The target is a DNA-binding protein from Bacteria, and the binder is a 94-residue minibinder.

Target sequence: MAGEVTDVEGMLKDSSFGVYIPQEIDVKAIRAKLGMTQPEFAGRFGFSVKTLRHWEQKQRVPEGPTRAYLLVIDRDPDAVQRALGSAA

Starting binder, the first reference: GKKLSSSELRKELELMALAIKAGKMLLKAVKKKDDDDDDDDDDEEEDLGQFINIVNIFFKVVYNAITSPRLKKVFEREFKEVKEEVKKALKKLQ

This is the structural model for those sequences.
Amino acid sequence: MAGEVTDVEGMLKDSSFGVYIPQEIDVKAIRAKLGMTQPEFAGRFGFSVKTLRHWEQKQRVPEGPTRAYLLVIDRDPDAVQRALGSAA
Amino acid sequence: GKKLSSSELRKELELMALAIKAGKMLLKAVKKKDDDDDDDDDDEEEDLGQFINIVNIFFKVVYNAITSPRLKKVFEREFKEVKEEVKKALKKLQ
Repeated sequence: MAGEVTDVEGMLKDSSFGVYIPQEIDVKAIRAKLGMTQPEFAGRFGFSVKTLRHWEQKQRVPEGPTRAYLLVIDRDPDAVQRALGSAA
Repeated sequence: GKKLSSSELRKELELMALAIKAGKMLLKAVKKKDDDDDDDDDDEEEDLGQFINIVNIFFKVVYNAITSPRLKKVFEREFKEVKEEVKKALKKLQ
């Protein structure tokens, strides 16, 4: 019932606005799509290799904000890499 | 303008919403640690420090992607609110 795009603050405060984060994220598929090894992916995106390995072996699932981050990596990896890689 | 480029606006809103949601997930993780503290850090170190770092990276990515000055201002304010809630919850753990 918000007026189209004029109530941006209300839209953002409603955490269900237009975005869905799957309960399962196929981390191995994301990494394979990018053609990276586990150490490369972990180093590039700020993960520990141990954690990444546990996710891919299904011994753990990504939790909290990490799931949302992985989703953005999957959808727009260039944007993420530019923000991180342009620190030089 | 109130009807500027709604598809582009939608894309930017979705990125902003994802970042805000990530911050709220961090808040939930902090509260879970307060409520159930036995098991969540012994063998896996996706700990609160790593979550905080990830959320800060996420903010930077989204902030740089937003082209609308109005949306940047809204995003900064909404994200700041989430950060203050996280900070408050972290102090409760101490």

Structures and outcomes on this page alike come from computation; no assay has tested whether any of these designs binds.

## Design 1: p.Leu13Met

This replacement was on the binder's first helix, where Leu13 sat against the target's Val8 and Phe17. When p.Leu13Met was applied, contact with the target was predicted to persist essentially unchanged, so the reference stayed as it was. Met13 kept both neighbours and added the target's Met11, while the binder's Glu78 gained a salt bridge with the target's Lys13. The likely reason is that one flexible, nonpolar side chain stood in for another of similar size.

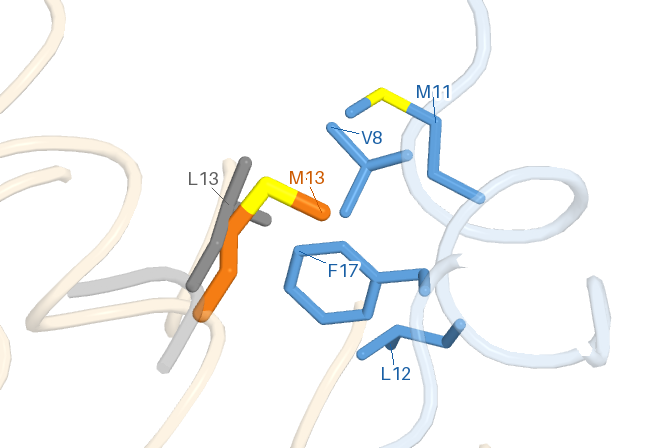
Close-up of p.Leu13Met, with the old side chain in gray, the new one in orange and the target's Val8, Met11, Leu12 and Phe17 in blue. Throughout, dashed lines are the polar contacts of just the one model drawn; the discussion ignores those that don't recur across predictions.

## Design 2: p.Glu46Lys

Glu46 lay in the loop between the binder's first and second helices, and its one contact was with the target's Trp55. Consider p.Glu46Lys, which reversed the charge there. Relative to the reference, the predicted affinity was neither raised nor lowered to any real degree, and the replacement was not carried forward. Lys46 held no steady contact with the target. The contact with Trp55 therefore seems to have added little in this version of the binder.

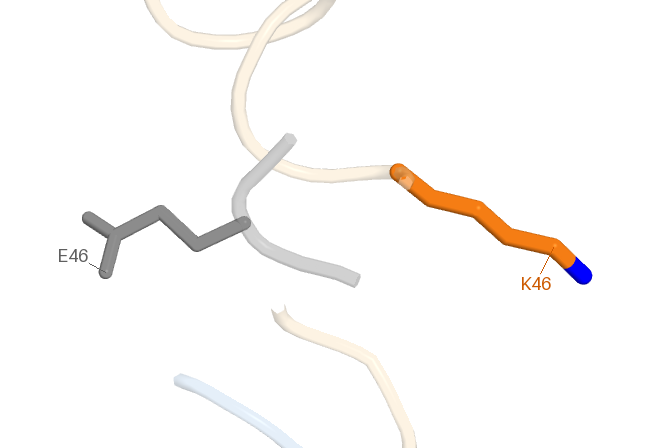
Close-up of p.Glu46Lys, with the old binder laid onto the new pose and no target residue close enough to be drawn.

## Design 3: p.Leu18Ile + p.Ala29Met + p.Asn64Asp

Three replacements were made together. Leu18, on the first helix, touched the target's Val19 and Ile21. Ala29, further along that helix, and Asn64, on the second, had no steady contact. Relative to the reference, the combination was predicted to make a better binder of the target, and it became the new reference.

Ile18 kept Val19 and reached the target's Ala68 and Val72, Met29 met Glu63 and Pro65, and Asp64 touched Ala83. Elsewhere, the binder's Val61 added Leu84, the backbone of its Asp43 hydrogen-bonded to Arg60, and its Glu45 hydrogen-bonded to His54. The wider nonpolar contact probably helped, but this design cannot say which replacement mattered most.

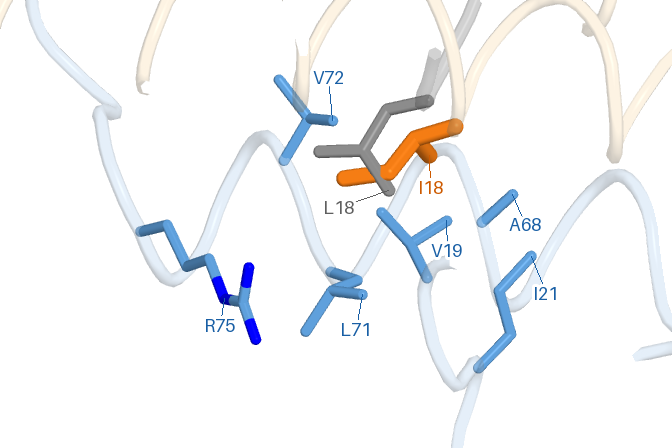
Close-up of p.Leu18Ile, with the target's Val19, Ile21, Ala68, Leu71, Val72 and Arg75.

## Design 4: p.Val61Ala

Val61, on the binder's second helix, rested against the target's Val80, Ala83 and Leu84. When p.Val61Ala was applied, contact with the target was predicted to weaken plainly, and the reference was kept. Ala61 touched only Val80. The loop also lost the hydrogen bonds from Asp43 and Glu45 to the target's Arg60 and His54, although the binder's Arg70 picked up Val5. The smaller side chain probably left too little nonpolar surface against this patch.

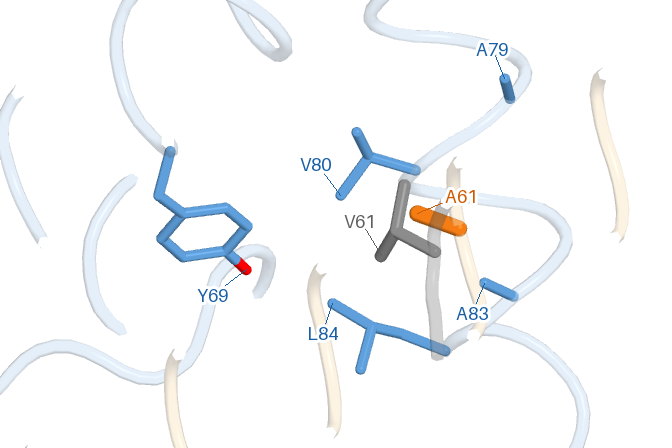
Close-up of p.Val61Ala, with the target's Tyr69, Ala79, Val80, Ala83 and Leu84.

## Design 5: p.Glu45Val + p.Ile54Ala + p.Ile57Lys

This design changed one loop residue and two on the second helix. Glu45 touched the target's Lys50, Thr51 and His54, with a hydrogen bond to His54. Ile54 lay against Thr66 and Tyr69, and Ile57 against Tyr69. Consider p.Glu45Val + p.Ile54Ala + p.Ile57Lys. Relative to the reference, the predicted affinity was lowered by a large margin, and none of the three was kept.

The model gave no trustworthy placement for this variant, so its new contacts cannot be read. Together the replacements removed an acidic group near a lysine, trimmed one nonpolar side chain and put a charge in place of another. Any of these could have done the harm, and the design does not separate them.

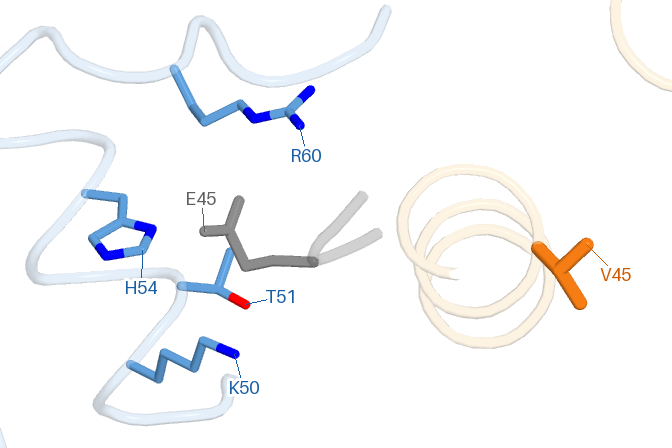
Close-up of p.Glu45Val, with the variant laid onto the earlier design's pose beside the target's Lys50, Thr51, His54 and Arg60.

## Design 6: p.Ala22Val

Ala22, on the first helix, made only light contact with the target's Pro65 and Ala68. Relative to the reference, p.Ala22Val was predicted to make a plainly poorer binder of the target, and it was dropped. Val22 pressed more firmly on Pro65, and the binder's Glu14 gained Phe17. Three contacts on the same helix disappeared, however: Ala17 with the target's Val19, Ile18 with Val72, and Lys21 with Ile21. The extra bulk may have cost more along the helix than it gained at Pro65.

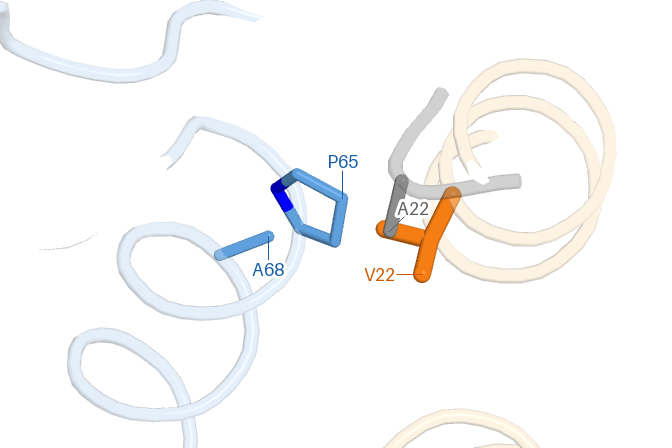
Close-up of p.Ala22Val, with the target's Pro65 and Ala68.

## Design 7: p.Arg70Trp

Arg70, near the start of the third helix, had no steady contact with the target in the reference. When p.Arg70Trp was applied, contact with the target was predicted to persist at about the same strength, and the reference did not change. Trp70 covered the target's Val5 and Val8. The binder's Lys60 also gained Ala83 and its Glu78 a salt bridge with Lys13, while Val61 lost Leu84. The aromatic ring clearly found nonpolar neighbours, yet the contacts do not show why that brought no predicted gain.

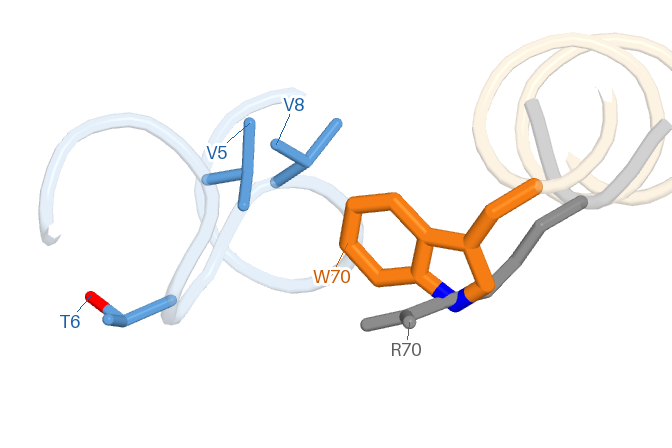
Close-up of p.Arg70Trp, with the target's Val5, Thr6 and Val8.

## Design 8: p.Phe51Gln

Phe51, on the second helix, touched only the target's Glu63. Consider p.Phe51Gln, a polar side chain in place of an aromatic one. Relative to the reference, the predicted affinity was raised, and the replacement was carried forward. Gln51 kept Glu63, added Pro65 and formed a hydrogen bond to Thr66. Elsewhere, the binder's Ile18 gained Ile21 and its Glu46 gained Pro62. A side chain able to hydrogen-bond probably suits this spot, between an acidic residue and a threonine, better than a ring does.

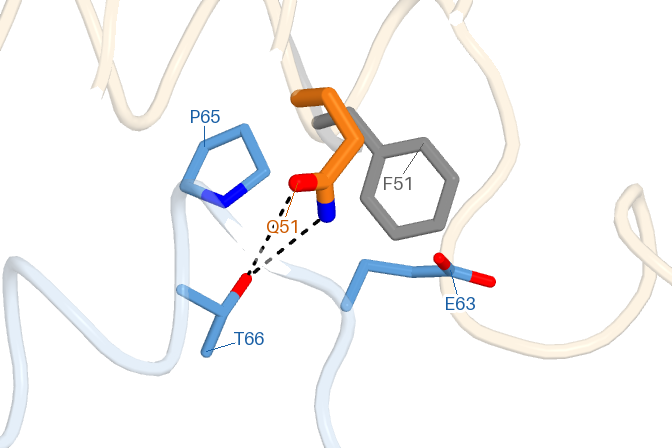
Close-up of p.Phe51Gln, with the target's Glu63, Pro65 and Thr66.

## Design 9: p.Asp41Asn

Asp41 belonged to the acidic loop and came only marginally within reach of the target's Arg60. Relative to the reference, p.Asp41Asn was predicted to make a roughly equivalent binder of the target, and it was not adopted. Asn41 had no steady contact. Losing one negative charge probably mattered little because the original contact was so slight.

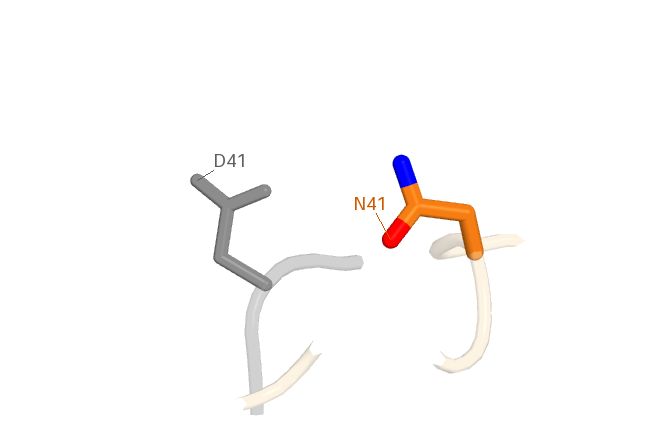
Close-up of p.Asp41Asn, with the old binder laid onto the new pose and no target residue close enough to be drawn.

## Design 10: p.Arg70Lys

Position 70 came up again, and in the current reference Arg70 did touch the target's Val5. When p.Arg70Lys was applied, contact with the target was predicted to hold at much the same strength, and the arginine stayed. Lys70 kept the positive charge but lost Val5. As tryptophan had also made little difference here, the position appears tolerant.

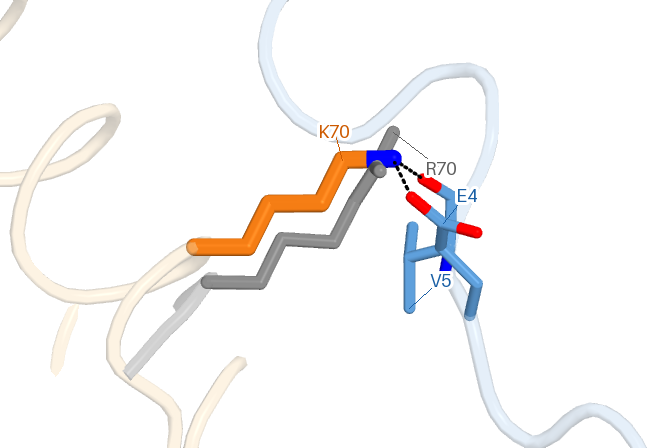
Close-up of p.Arg70Lys, with the target's Glu4 and Val5.

## Design 11: p.Leu26Phe

Leu26, on the first helix, grazed the target's Pro65. Consider p.Leu26Phe. Relative to the reference, the predicted affinity was neither raised nor lowered appreciably, and the leucine was retained. Phe26 also did no more than graze Pro65. Some contacts vanished elsewhere: the hydrogen bond from the binder's Lys24 to the backbone of the target's Lys13, and Glu46's hydrogen bond to Trp55 and contact with Pro62. Swapping nonpolar side chains at the margin probably changed little directly.

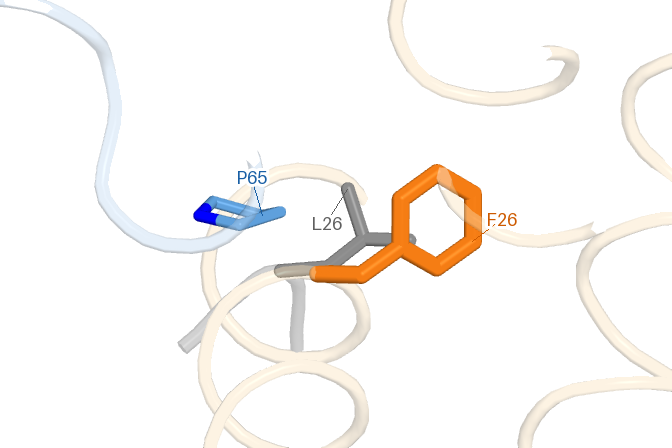
Close-up of p.Leu26Phe, with the target's Pro65.

## Design 12: p.Ala17Asp

Ala17, on the first helix, sat against the target's Phe17 and Val19. Relative to the reference, p.Ala17Asp was predicted to make a binder of about equal strength, and it was not carried forward. Asp17 kept the target's Phe17, touched Gly18 and hydrogen-bonded to the backbone of Val19. The binder's Ser6 gained a hydrogen bond to Glu4 and its Glu14 gained Val19, whereas Lys24 lost its bond to the backbone of Lys13, and Glu78 lost Leu12 and Lys13. The new hydrogen bond may have offset the cost of a charge beside nonpolar residues.

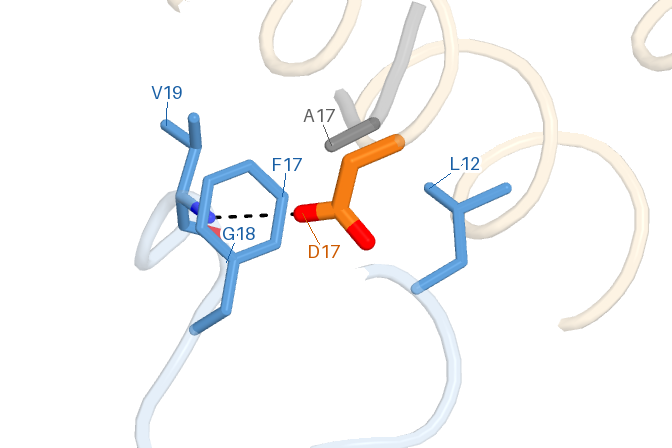
Close-up of p.Ala17Asp, with the target's Leu12, Phe17, Gly18 and Val19.

## Design 13: p.Leu15Glu

Leu15, also on the first helix, lay against the target's Val72. When p.Leu15Glu was applied, contact with the target was predicted to weaken severely, and the reference stood. The model could not place this variant reliably, so no new contacts can be described. A negative charge is a poor substitute for a nonpolar side chain beside valine, which probably accounts for at least part of the loss.

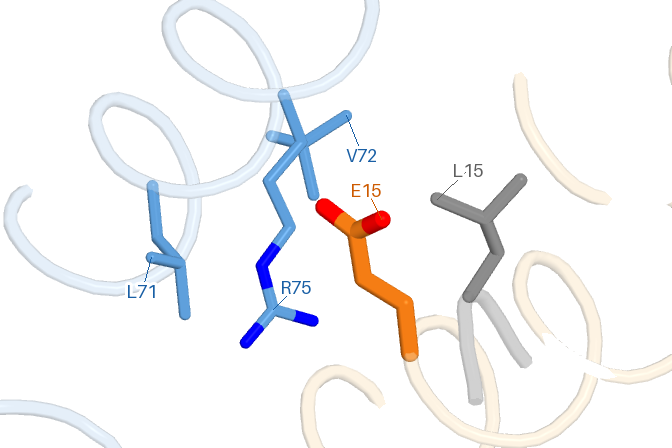
Close-up of p.Leu15Glu, with the variant laid onto the earlier design's pose beside the target's Leu71, Val72 and Arg75.

## Design 14: p.Asp64Asn

This replacement restored the starting residue at position 64 on the second helix, where Asp64 touched the target's Ala83. Consider p.Asp64Asn. Relative to the reference, the predicted affinity was neither raised nor lowered noticeably, and the aspartate stayed. Asn64 only skimmed Ala83. The negative charge seems to have mattered little, which is plausible next to an alanine.

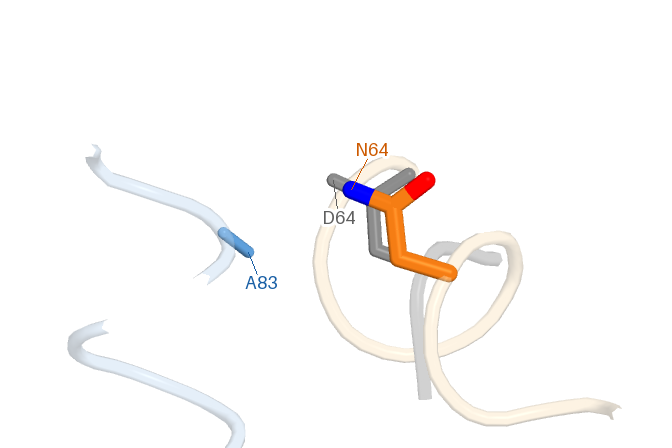
Close-up of p.Asp64Asn, with the target's Ala83.

## Design 15: p.Asp42Gly

Asp42, in the acidic loop, had no steady contact with the target. Relative to the reference, p.Asp42Gly was predicted to make a more or less equivalent binder of the target, and it was set aside. Gly42 made no steady contact either, and the only listed change was the loss of the hydrogen bond from the binder's Lys24 to the backbone of the target's Lys13. This side chain probably took little direct part in binding.

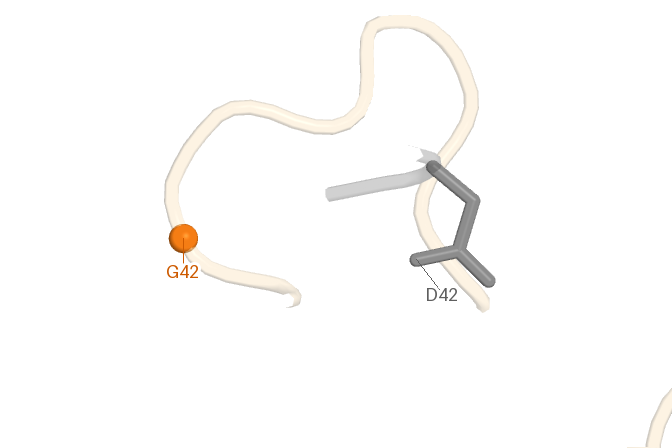
Close-up of p.Asp42Gly, with the old binder laid onto the new pose and no target residue close enough to be drawn.

## Design 16: p.Phe58Thr

Phe58, on the second helix, lay across the target's Ala68, Tyr69 and Val72. When p.Phe58Thr was applied, contact with the target was predicted to strengthen by a large margin, and the replacement was adopted. Thr58 itself met only the edges of Tyr69 and Val72. Elsewhere, the binder's Lys11 formed a salt bridge with Asp76 and its Ile18 gained Leu71, while Lys24 lost its bond to the backbone of Lys13 and Glu78 lost Leu12. The new pairing of opposite charges may have helped, but the contacts do not fully explain so large a gain.

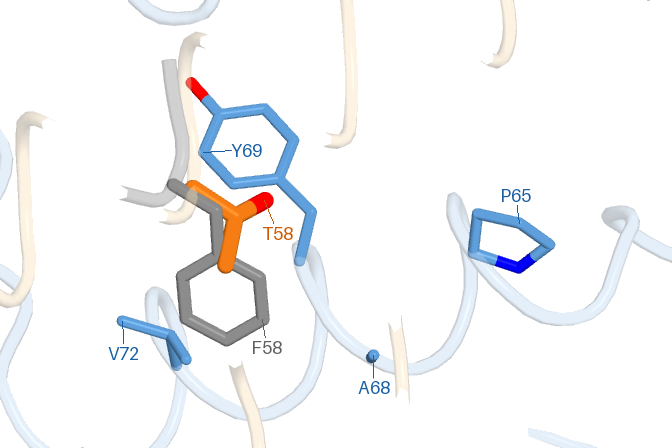
Close-up of p.Phe58Thr, with the target's Pro65, Ala68, Tyr69 and Val72.

## The best design

Design 16 was the overall best, predicted to bind far better than the starting binder and with a confidently modelled interface. It carried p.Leu18Ile + p.Ala29Met + p.Phe51Gln + p.Phe58Thr + p.Asn64Asp.

Final binder: GKKLSSSELRKELELMAIAIKAGKMLLKMVKKKDDDDDDDDDDEEEDLGQQINIVNITFKVVYDAITSPRLKKVFEREFKEVKEEVKKALKKLQ

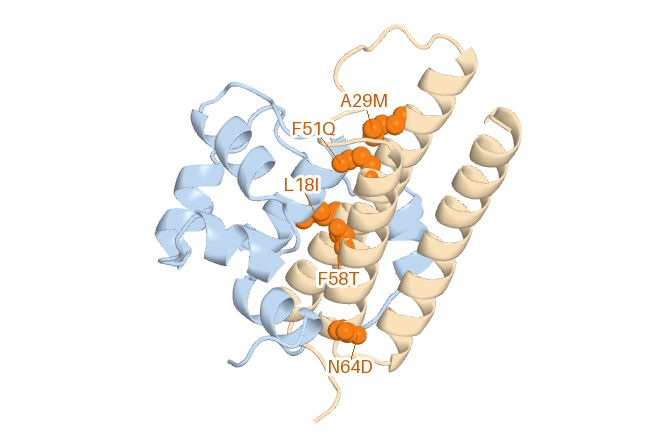
The whole final complex, with the target in pale blue, the binder in pale orange and the side chains that differ from the start as orange spheres.

## What this target wants from a binder

The predictions favor a first helix with a nonpolar face. Leu15 should stay nonpolar against the target's Val72, since glutamate there was predicted to be severely damaging. Ile18 reaches Val19, Ile21, Ala68, Leu71 and Val72 in the final model, and Met29 covers Pro65, but both arrived in a combined design, so their separate value is unproven. Position 22 favors small alanine over valine.

On the second helix, Val61 should keep its size against Val80, Ala83 and Leu84. Position 51 favors polar glutamine over phenylalanine, near Glu63 and Thr66, and position 58 favors small threonine over phenylalanine, for reasons only partly visible. Ile54 and Ile57, both against Tyr69, and Glu45, which pairs with His54 and Arg60, are best left alone: changing all three together was predicted to be very harmful, though the culprit is unknown.

Charges are best matched at the rim, as in the final model's pairs of Lys11 with the target's Asp76, Glu14 with Arg75, Arg77 with Glu9 and Glu81 with Lys13. None of these binder residues was itself varied. Positions 13, 17, 26, 41, 42, 64 and 70 tolerated the replacements tried. So did position 46, but only in the starting binder, before Glu46 gained its later contacts. The main things to avoid are a charge at position 15, a smaller side chain at 61, added bulk at 22, and phenylalanine at 51 or 58.